Side-chain replacements in a nanobody designed against FliT

The target was the flagellar protein FliT from Paenibacillus. Its site was a largely helical surface on which leucine, isoleucine and valine side chains lay among glutamates and lysines.

Target sequence: MAQTYQQYVQGWVDDYLDLYNFAAQLGDTHWQQEIMHTLKNKDQHVQSLLQQQLWQLFDSVNRKMLELFEQMRATQNQAEKETIREQVWELKLIRVEIVRKINAQDYYAAGI

Starting nanobody sequence: EVQLVESGGGLVQAGGSLRLSCVASGILAEFLAIAWYRQPPGNERDWVATIAAGVTRYADSVKGRFTVSRDNAKNTLYLQMNSLEPEDTATYYCWDLIRSIWGQGTLVTVSS

Predicted complex (target, then binder):
């Protein structure tokens, strides 16, 4: 079930606009002000959720690397050790790209 | 979340060729490290090939006959299988090494 960033943002905004209208129906001006504040910071809020997903992926790469280190320690087979070293190197490269995207998202959110 | 869907399996004569696809979808699906595995009837899953960070690796049993590739625009991984032998009969799976997610598999049957 795929969702693009733009589709996610659009859906989130639509939901909060519905909440704003509901708060207006109830005459709850404090709640209306809270919803408007959230909407004004929409890119920061959505960026924070995307950042969480990126850091979770970063953590998953690190945990896979730890699993590989344990496998390398457990084996005496030199060919297996070399294969594991190659996999670790490949994961390090992917981790670099994840960090690049984390940093780019910080720039994008700041530039609304 | 990421989902993997394999396709392209079928019945093929020995010596023939077949191309399998693994389509990745979901948030951050562009960050993939994919291995192809196969499970012959009544046996365990055996590693076939890996593509991660643009680096490809192959099991000795398929070197020179199988090729992995990636189409980044479609988030799709391919396994091109040439010079197929009856021993290549198996259900083929793609596996995301980072997220520890399997696809549902696609059956390849090679007849003599």
């Amino acid at each position: 079930m795929a969702q693009t960033y733009q589709q996610y943002v659009q859906g989130w905004v639509d939901d909060y606009l519905d909440l704003y209208n509901f708060a207006a129906q109830l005459g709850d001006t404090h709640w209306q002000q809270e919803i408007m504040h959230t909407l004004k910071n929409k890119d920061q809020h959505v960026q924070s959720l995307l950042q969480q997903q990126l850091w979770q992926l970063f953590d998953s790469v690190n945990r896979k690397m730890l699993e590989l280190f344990e496998q390398m320690r457990a084996t005496q087979n030199q060919a297996e050790k070399e294969t594991i070293r190659e996999q670790v190197w490949e994961l390090k490269l992917i981790r670099v790209e994840i960090v690049r995207k984390i940093n780019a998202q910080d720039y994008y959110a700041a530039g609304i | 979340e990421v989902q993997l869907v394999e396709s392209g399996g079928g019945l093929v004569q020995a010596g023939g060729s077949l191309r399998l696809s693994c389509v990745a979808s979901g948030i951050l699906a562009e960050f993939l490290a994919i291995a192809w595995y196969r499970q012959p009837p009544g046996n365990e899953r055996d590693w076939v090939a890996t593509i991660a960070a643009g680096v490809t690796r192959y099991a000795d049993s398929v070197k020179g006959r199988f090729t992995v590739s990636r189409d980044n625009a479609k988030n799709t991984l391919y396994l091109q299988m040439n010079s197929l032998e009856p021993e290549d009969t198996a259900t083929y799976y793609c596996w995301d090494l980072i997220r520890s997610i399997w696809g549902q598999g696609t059956l390849v049957t090679v007849s003599s």

All structures and binding outcomes described here were computed, not measured. Numbering is sequential along each chain rather than by an antibody scheme, and residues belong to the binder unless marked as the target's.

In the starting design, I27, L28 and F31 of CDR1 covered a patch including target L50, L54, L57 and I98, while E30 formed a salt bridge with target K101. CDR2 gathered around target E90, which paired with R57. In CDR3, I98 rested on target S60, V61 and I94.

The first replacement, G26R in CDR1, lowered predicted binding. G26 had only grazed target M1 and A2, and the variant could not be placed reliably, so contacts did not explain the loss. The starting design was kept.

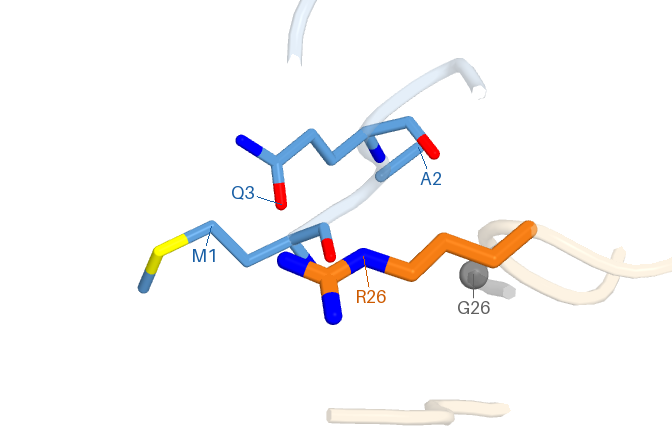
G26R laid onto the earlier pose near target M1, A2 and Q3, with the old side chain gray, the new one orange and target residues blue. The close-ups each come from a single predicted structure, whose polar contacts are dashed; the text follows the consensus of the predictions, so the two can differ.

On the next prediction, E30D+I98F made binding weaker and was not kept. No dependable pose emerged. The shorter aspartate may have reached target K101 less easily, or phenylalanine may have crowded target V61 and I94, but the effects could not be separated.

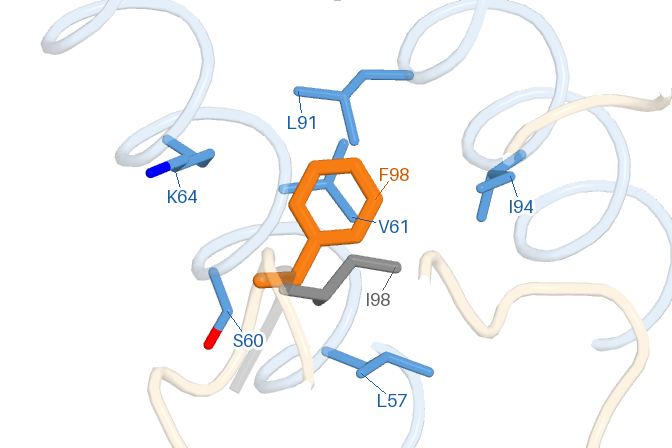
I98F laid onto the earlier pose among target L57, S60, V61, K64, L91 and I94.

With V55N in place in CDR2, predicted binding was stronger, and this variant became the best design so far. Valine had simply leaned on target E90. In a shifted pose, asparagine kept that contact and hydrogen-bonded to target E86 and E90. An amide donor plausibly suited these carboxylates better than a hydrocarbon did.

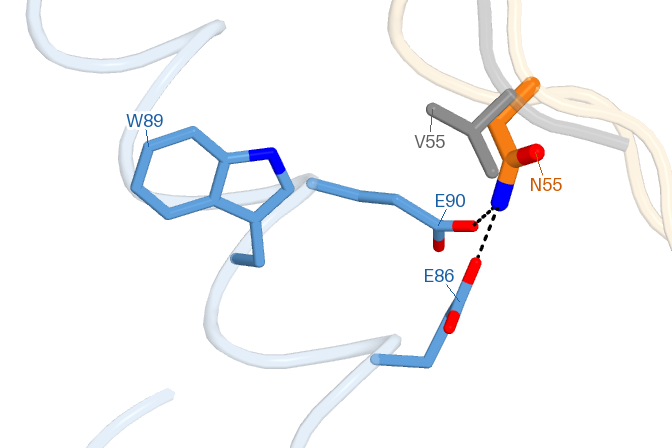
V55N beside target E86, W89 and E90.

Against the target, the R57Y variant was predicted to perform far worse than the V55N design. This CDR2 arginine had touched target E86 and formed a salt bridge with target E90. The variant's pose was uncertain, but losing a positive charge beside these acids was a likely cause.

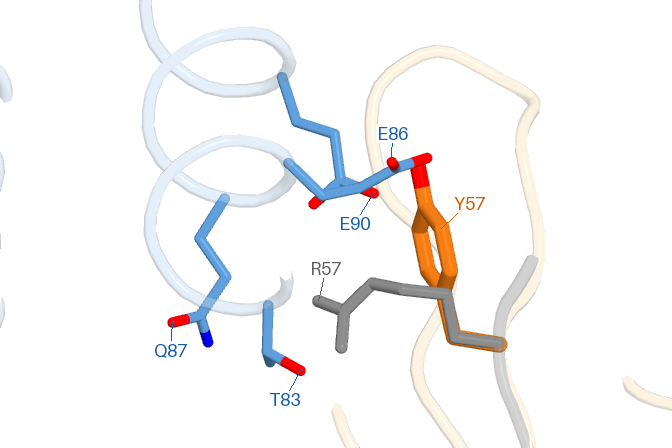
R57Y laid onto the earlier pose near target T83, E86, Q87 and E90.

Under F31V+S100Q, modelled affinity went down. F31 had spanned target L57, E97, I98 and K101, whereas S100 in CDR3 had scarcely reached target K64. Valine may have been too small to replace the ring, although the paired changes and an unreliable pose left this open.

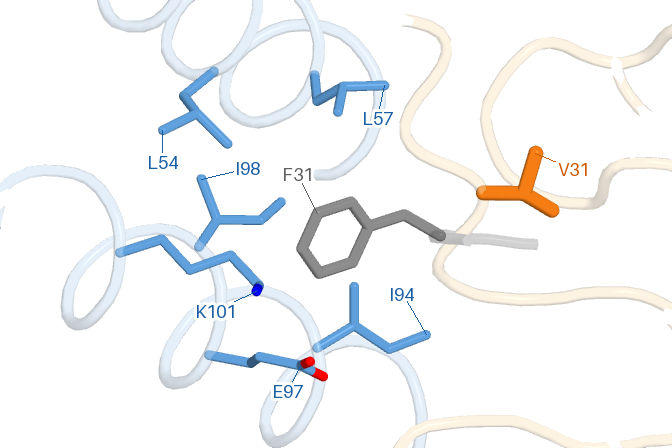
F31V among target L54, L57, I94, E97, I98 and K101.

Introducing L97F into CDR3 decreased predicted affinity. Leucine had lain against target K64, but phenylalanine found no lasting partner. The pose shifted, separating A53 from target E90 and breaking the R57 salt bridge, which suggested that the ring was poorly accommodated.

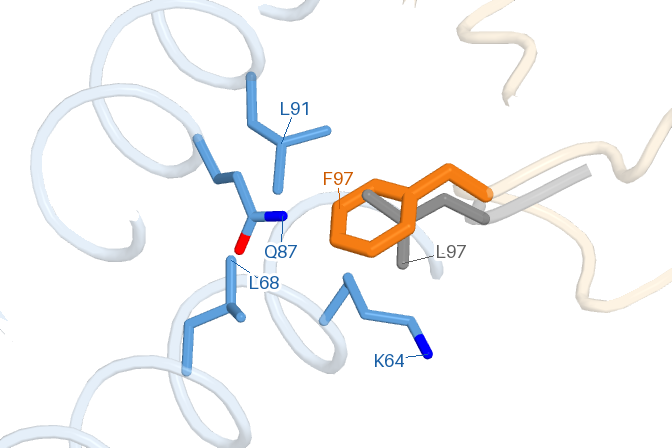
L97F near target K64, L68, Q87 and L91.

In CDR2, A52G+A53L lowered computed binding, so the V55N design remained the best so far. Both alanines had touched target E90, and A53 also target L93. L53 reached target L93 and I94 and made a backbone hydrogen bond to target E90, while F31 also gained target I94. However, G52 hardly met target E90 and N55 lost its hold there, which may have outweighed the gains.

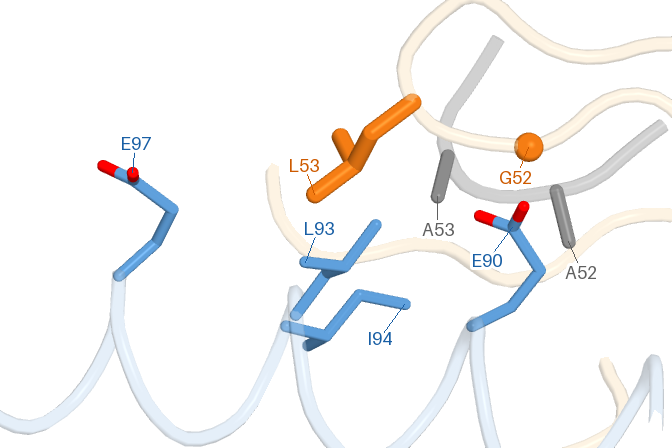
A52G+A53L beside target E90, L93, I94 and E97.

According to the prediction, E30Y+A33Y in CDR1 made binding stronger, and both replacements were carried forward with V55N. Y30 exchanged the salt bridge with target K101 for packing against target G111 and I112 at the C-terminus. Where A33 had only brushed target I94, Y33 covered target Q87, E90, L91 and I94. I27 gained target L50 and I112, while A53 and N55 gave up some packing. The rings probably filled unused space, though this variant could not apportion the credit.

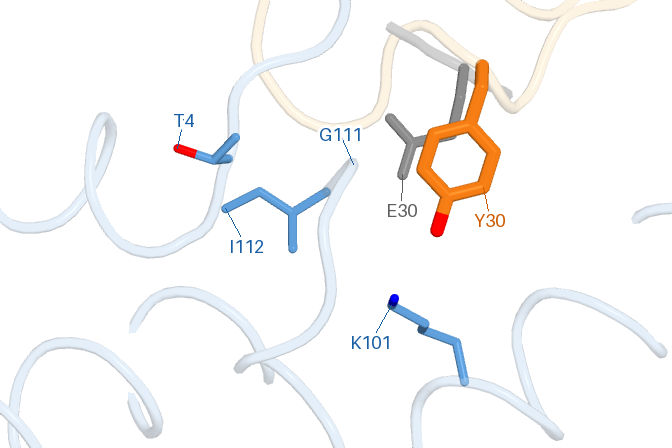
E30Y near target T4, K101, G111 and I112.

With L28N+Y30D in place, predicted binding was far weaker than for the best design so far. L28 had rested on target Q53, L54 and L57, but N28 merely skimmed target A2, Q3 and L50. D30 traded the C-terminal packing for a backbone hydrogen bond to target K101. The pose moved and I27 lost packing too, consistent with small polar groups fitting this hydrophobic surface poorly.

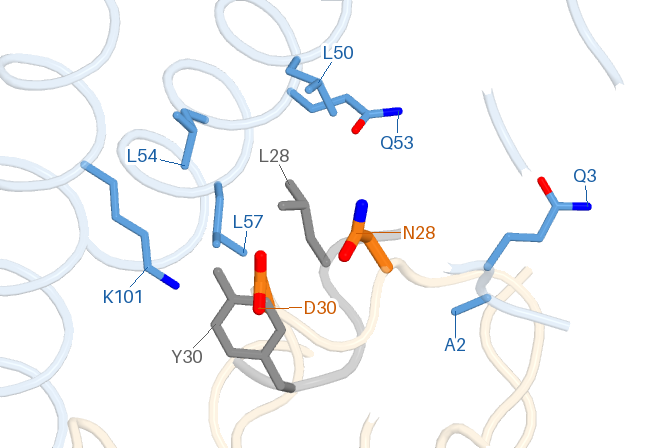
L28N+Y30D with target A2, Q3, L50, Q53, L54, L57 and K101.

The Y30D+Y33A variant was computed to perform worse than the best design so far. D30 restored a salt bridge with target K101, A33 again made only marginal contact with target I94, and CDR2 recovered some packing. These gains apparently did not make up for removing both rings.

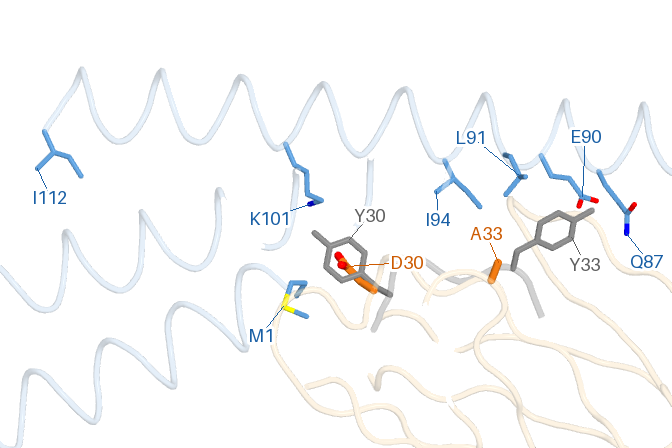
Y30D+Y33A with target Q87, E90, L91, I94, K101 and I112.

Under L28F, predicted affinity went up, and the replacement joined E30Y+A33Y+V55N in the best design so far. Phenylalanine kept target Q53 and L54, gave up target L57, and added target L50, Y107 and I112, while I27 left target L50. The larger ring seemed to help by bridging the helix and the target's C-terminal loop.

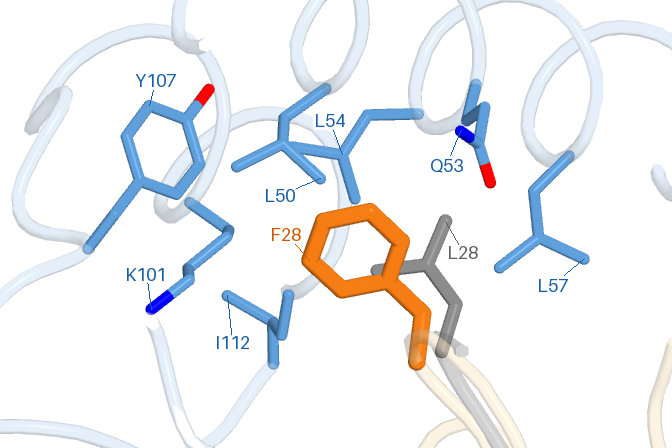
L28F among target L50, Q53, L54, L57, Y107 and I112.

Introducing G26P decreased modelled affinity. Glycine had lightly touched target I112, and proline made no stable contact. Nearby, F28 lost target Y107, and Y30 lost both target I112 and a hydrogen bond to the backbone of target G111. Proline's restricted backbone may have reshaped CDR1.

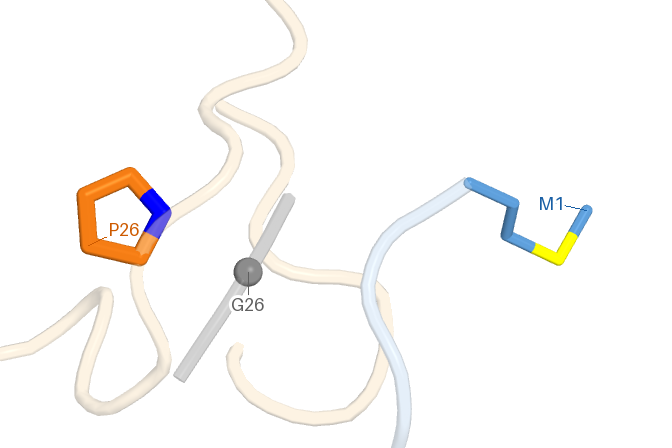
G26P near target M1.

The A53V replacement kept predicted binding about steady and was not adopted. Alanine had sat against target E90 and L93, whereas valine made a backbone hydrogen bond to target E90. Its extra methyl groups appeared to offer no net benefit.

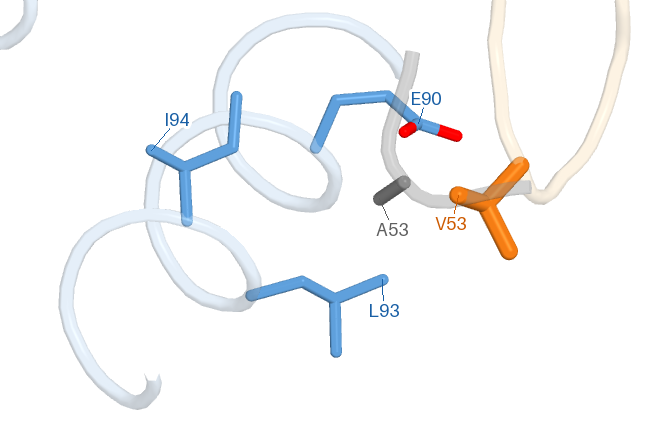
A53V beside target E90, L93 and I94.

As modelled, F28N+N55T made binding far weaker. In a shifted pose, N28 touched target Y8 instead of the ring's broad patch, and Y30 moved from the C-terminus to target T4, L50 and L54. T55 did not retain the contact of N55 with target E90. Either replacement could have contributed, though the result echoed the earlier variant containing N28.

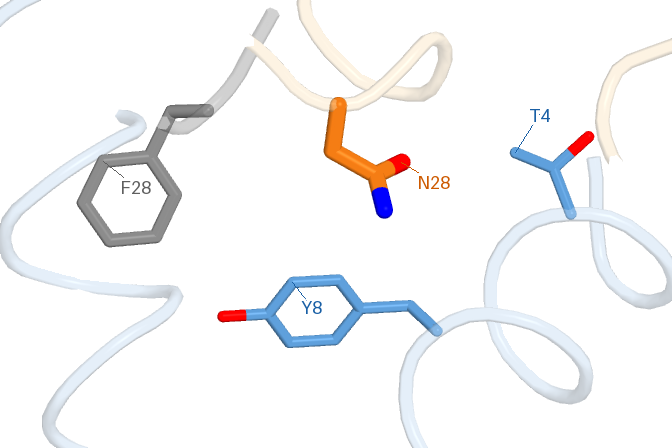
F28N near target T4 and Y8, with the earlier binder laid onto the new pose.

With R57K in place, predicted binding was about the same, and arginine was retained. R57 had formed salt bridges with target E86 and E90, and lysine kept the one to target E86. Taken with R57Y, this suggested that positive charge mattered more than the group carrying it.

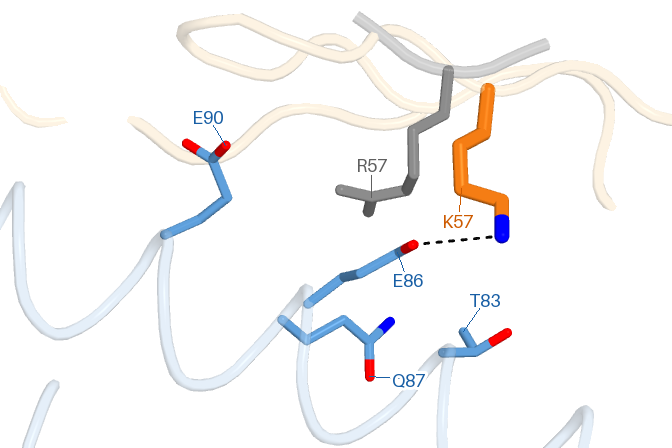
R57K near target T83, E86, Q87 and E90.

Against the target, the Y33A variant was predicted to perform far worse than the best design so far. Tyrosine had covered target Q87, E90, L91 and I94 and hydrogen-bonded to target E90, whereas alanine only grazed target I94. Y30 also lost its hydrogen bond, and F31 left target L54 and L57. This single replacement isolated the value of Y33, which appeared to anchor the rest of CDR1.

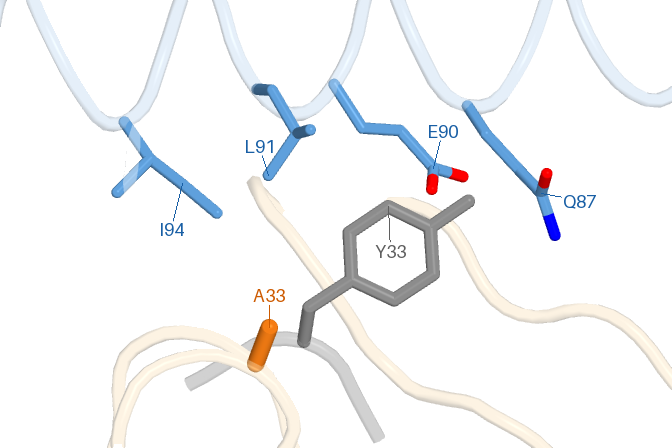
Y33A among target Q87, E90, L91 and I94.

Under R99L in CDR3, computed affinity fell sharply. Arginine had only a glancing contact with target L57, as leucine did with target S60, so local contacts did not explain the loss. The pose shifted and F28 left target L54, Y107 and I112, pointing to an indirect effect.

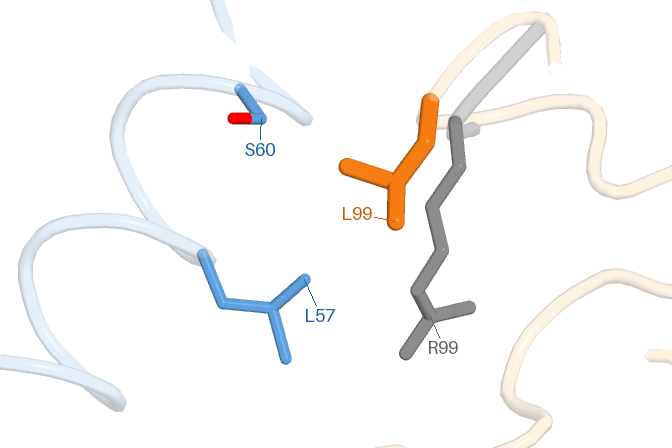
R99L near target L57 and S60.

Introducing Y30D+L97K greatly decreased predicted affinity. D30 paired with target K101 in place of the C-terminal contacts, and position 97 moved from target L91 to target K64. F31 also lost target L54, L57 and E97. Removal of the ring and the placing of lysine against lysine were both plausible causes.

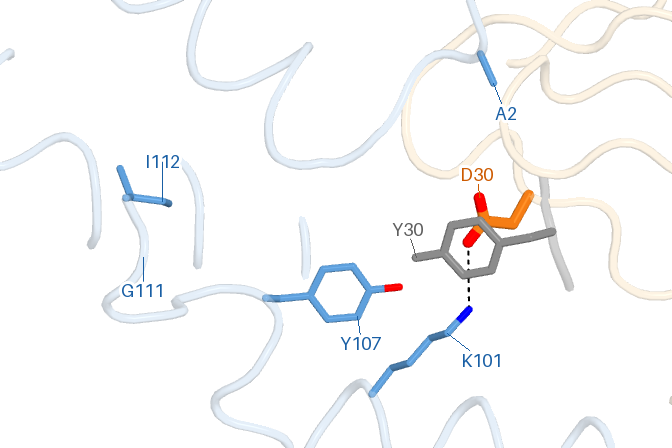
Y30D near target A2, K101, Y107, G111 and I112.

In CDR1, G26L+Y30N lowered predicted binding. Neither new side chain held a consistent contact, whereas G26 had brushed target I112 and Y30 had engaged target G111 and I112. F28 also lost target Y107 and I112. One or both replacements seemed to loosen the hold on the target's C-terminal loop.

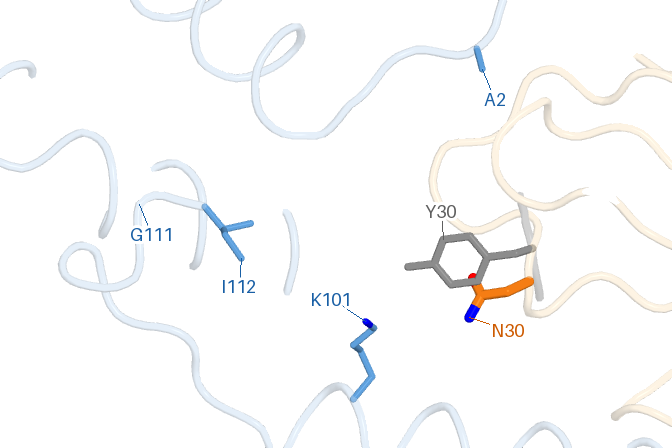
Y30N near target A2, K101, G111 and I112.

The best design overall carried L28F+E30Y+A33Y+V55N. It was predicted to bind far better than the starting design, with moderate confidence in the modelled interface.

Final sequence: EVQLVESGGGLVQAGGSLRLSCVASGIFAYFLYIAWYRQPPGNERDWVATIAAGNTRYADSVKGRFTVSRDNAKNTLYLQMNSLEPEDTATYYCWDLIRSIWGQGTLVTVSS

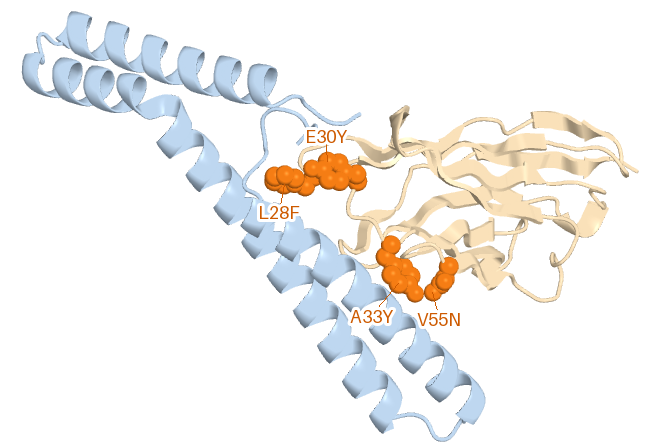
The final complex, with the target pale blue, the binder pale orange and the side chains that differ from the start as orange spheres.

The predictions favored an aromatic CDR1. Y33 lay across target Q87, E90, L91 and I94, F31 covered the patch around target L57 and I98, and F28 linked target L50 and L54 to the C-terminal loop. Y30 also held that loop, although its contribution was never isolated. Facing target E86 and E90, the predictions favored asparagine over valine at binder position 55 and a positive charge, arginine or lysine, at 57. In CDR3 they favored keeping the aliphatic L97 and I98 against target L91 and its neighbors.

The changes to avoid, on these predictions, were shrinking Y33, removing the charge at 57, enlarging L97 to phenylalanine, and replacing G26 or R99, which mattered despite making little contact. Small or polar replacements at 28, 30 and 31, lysine at 97, phenylalanine at 98 and A52G+A53L were also disfavored, but only in paired changes.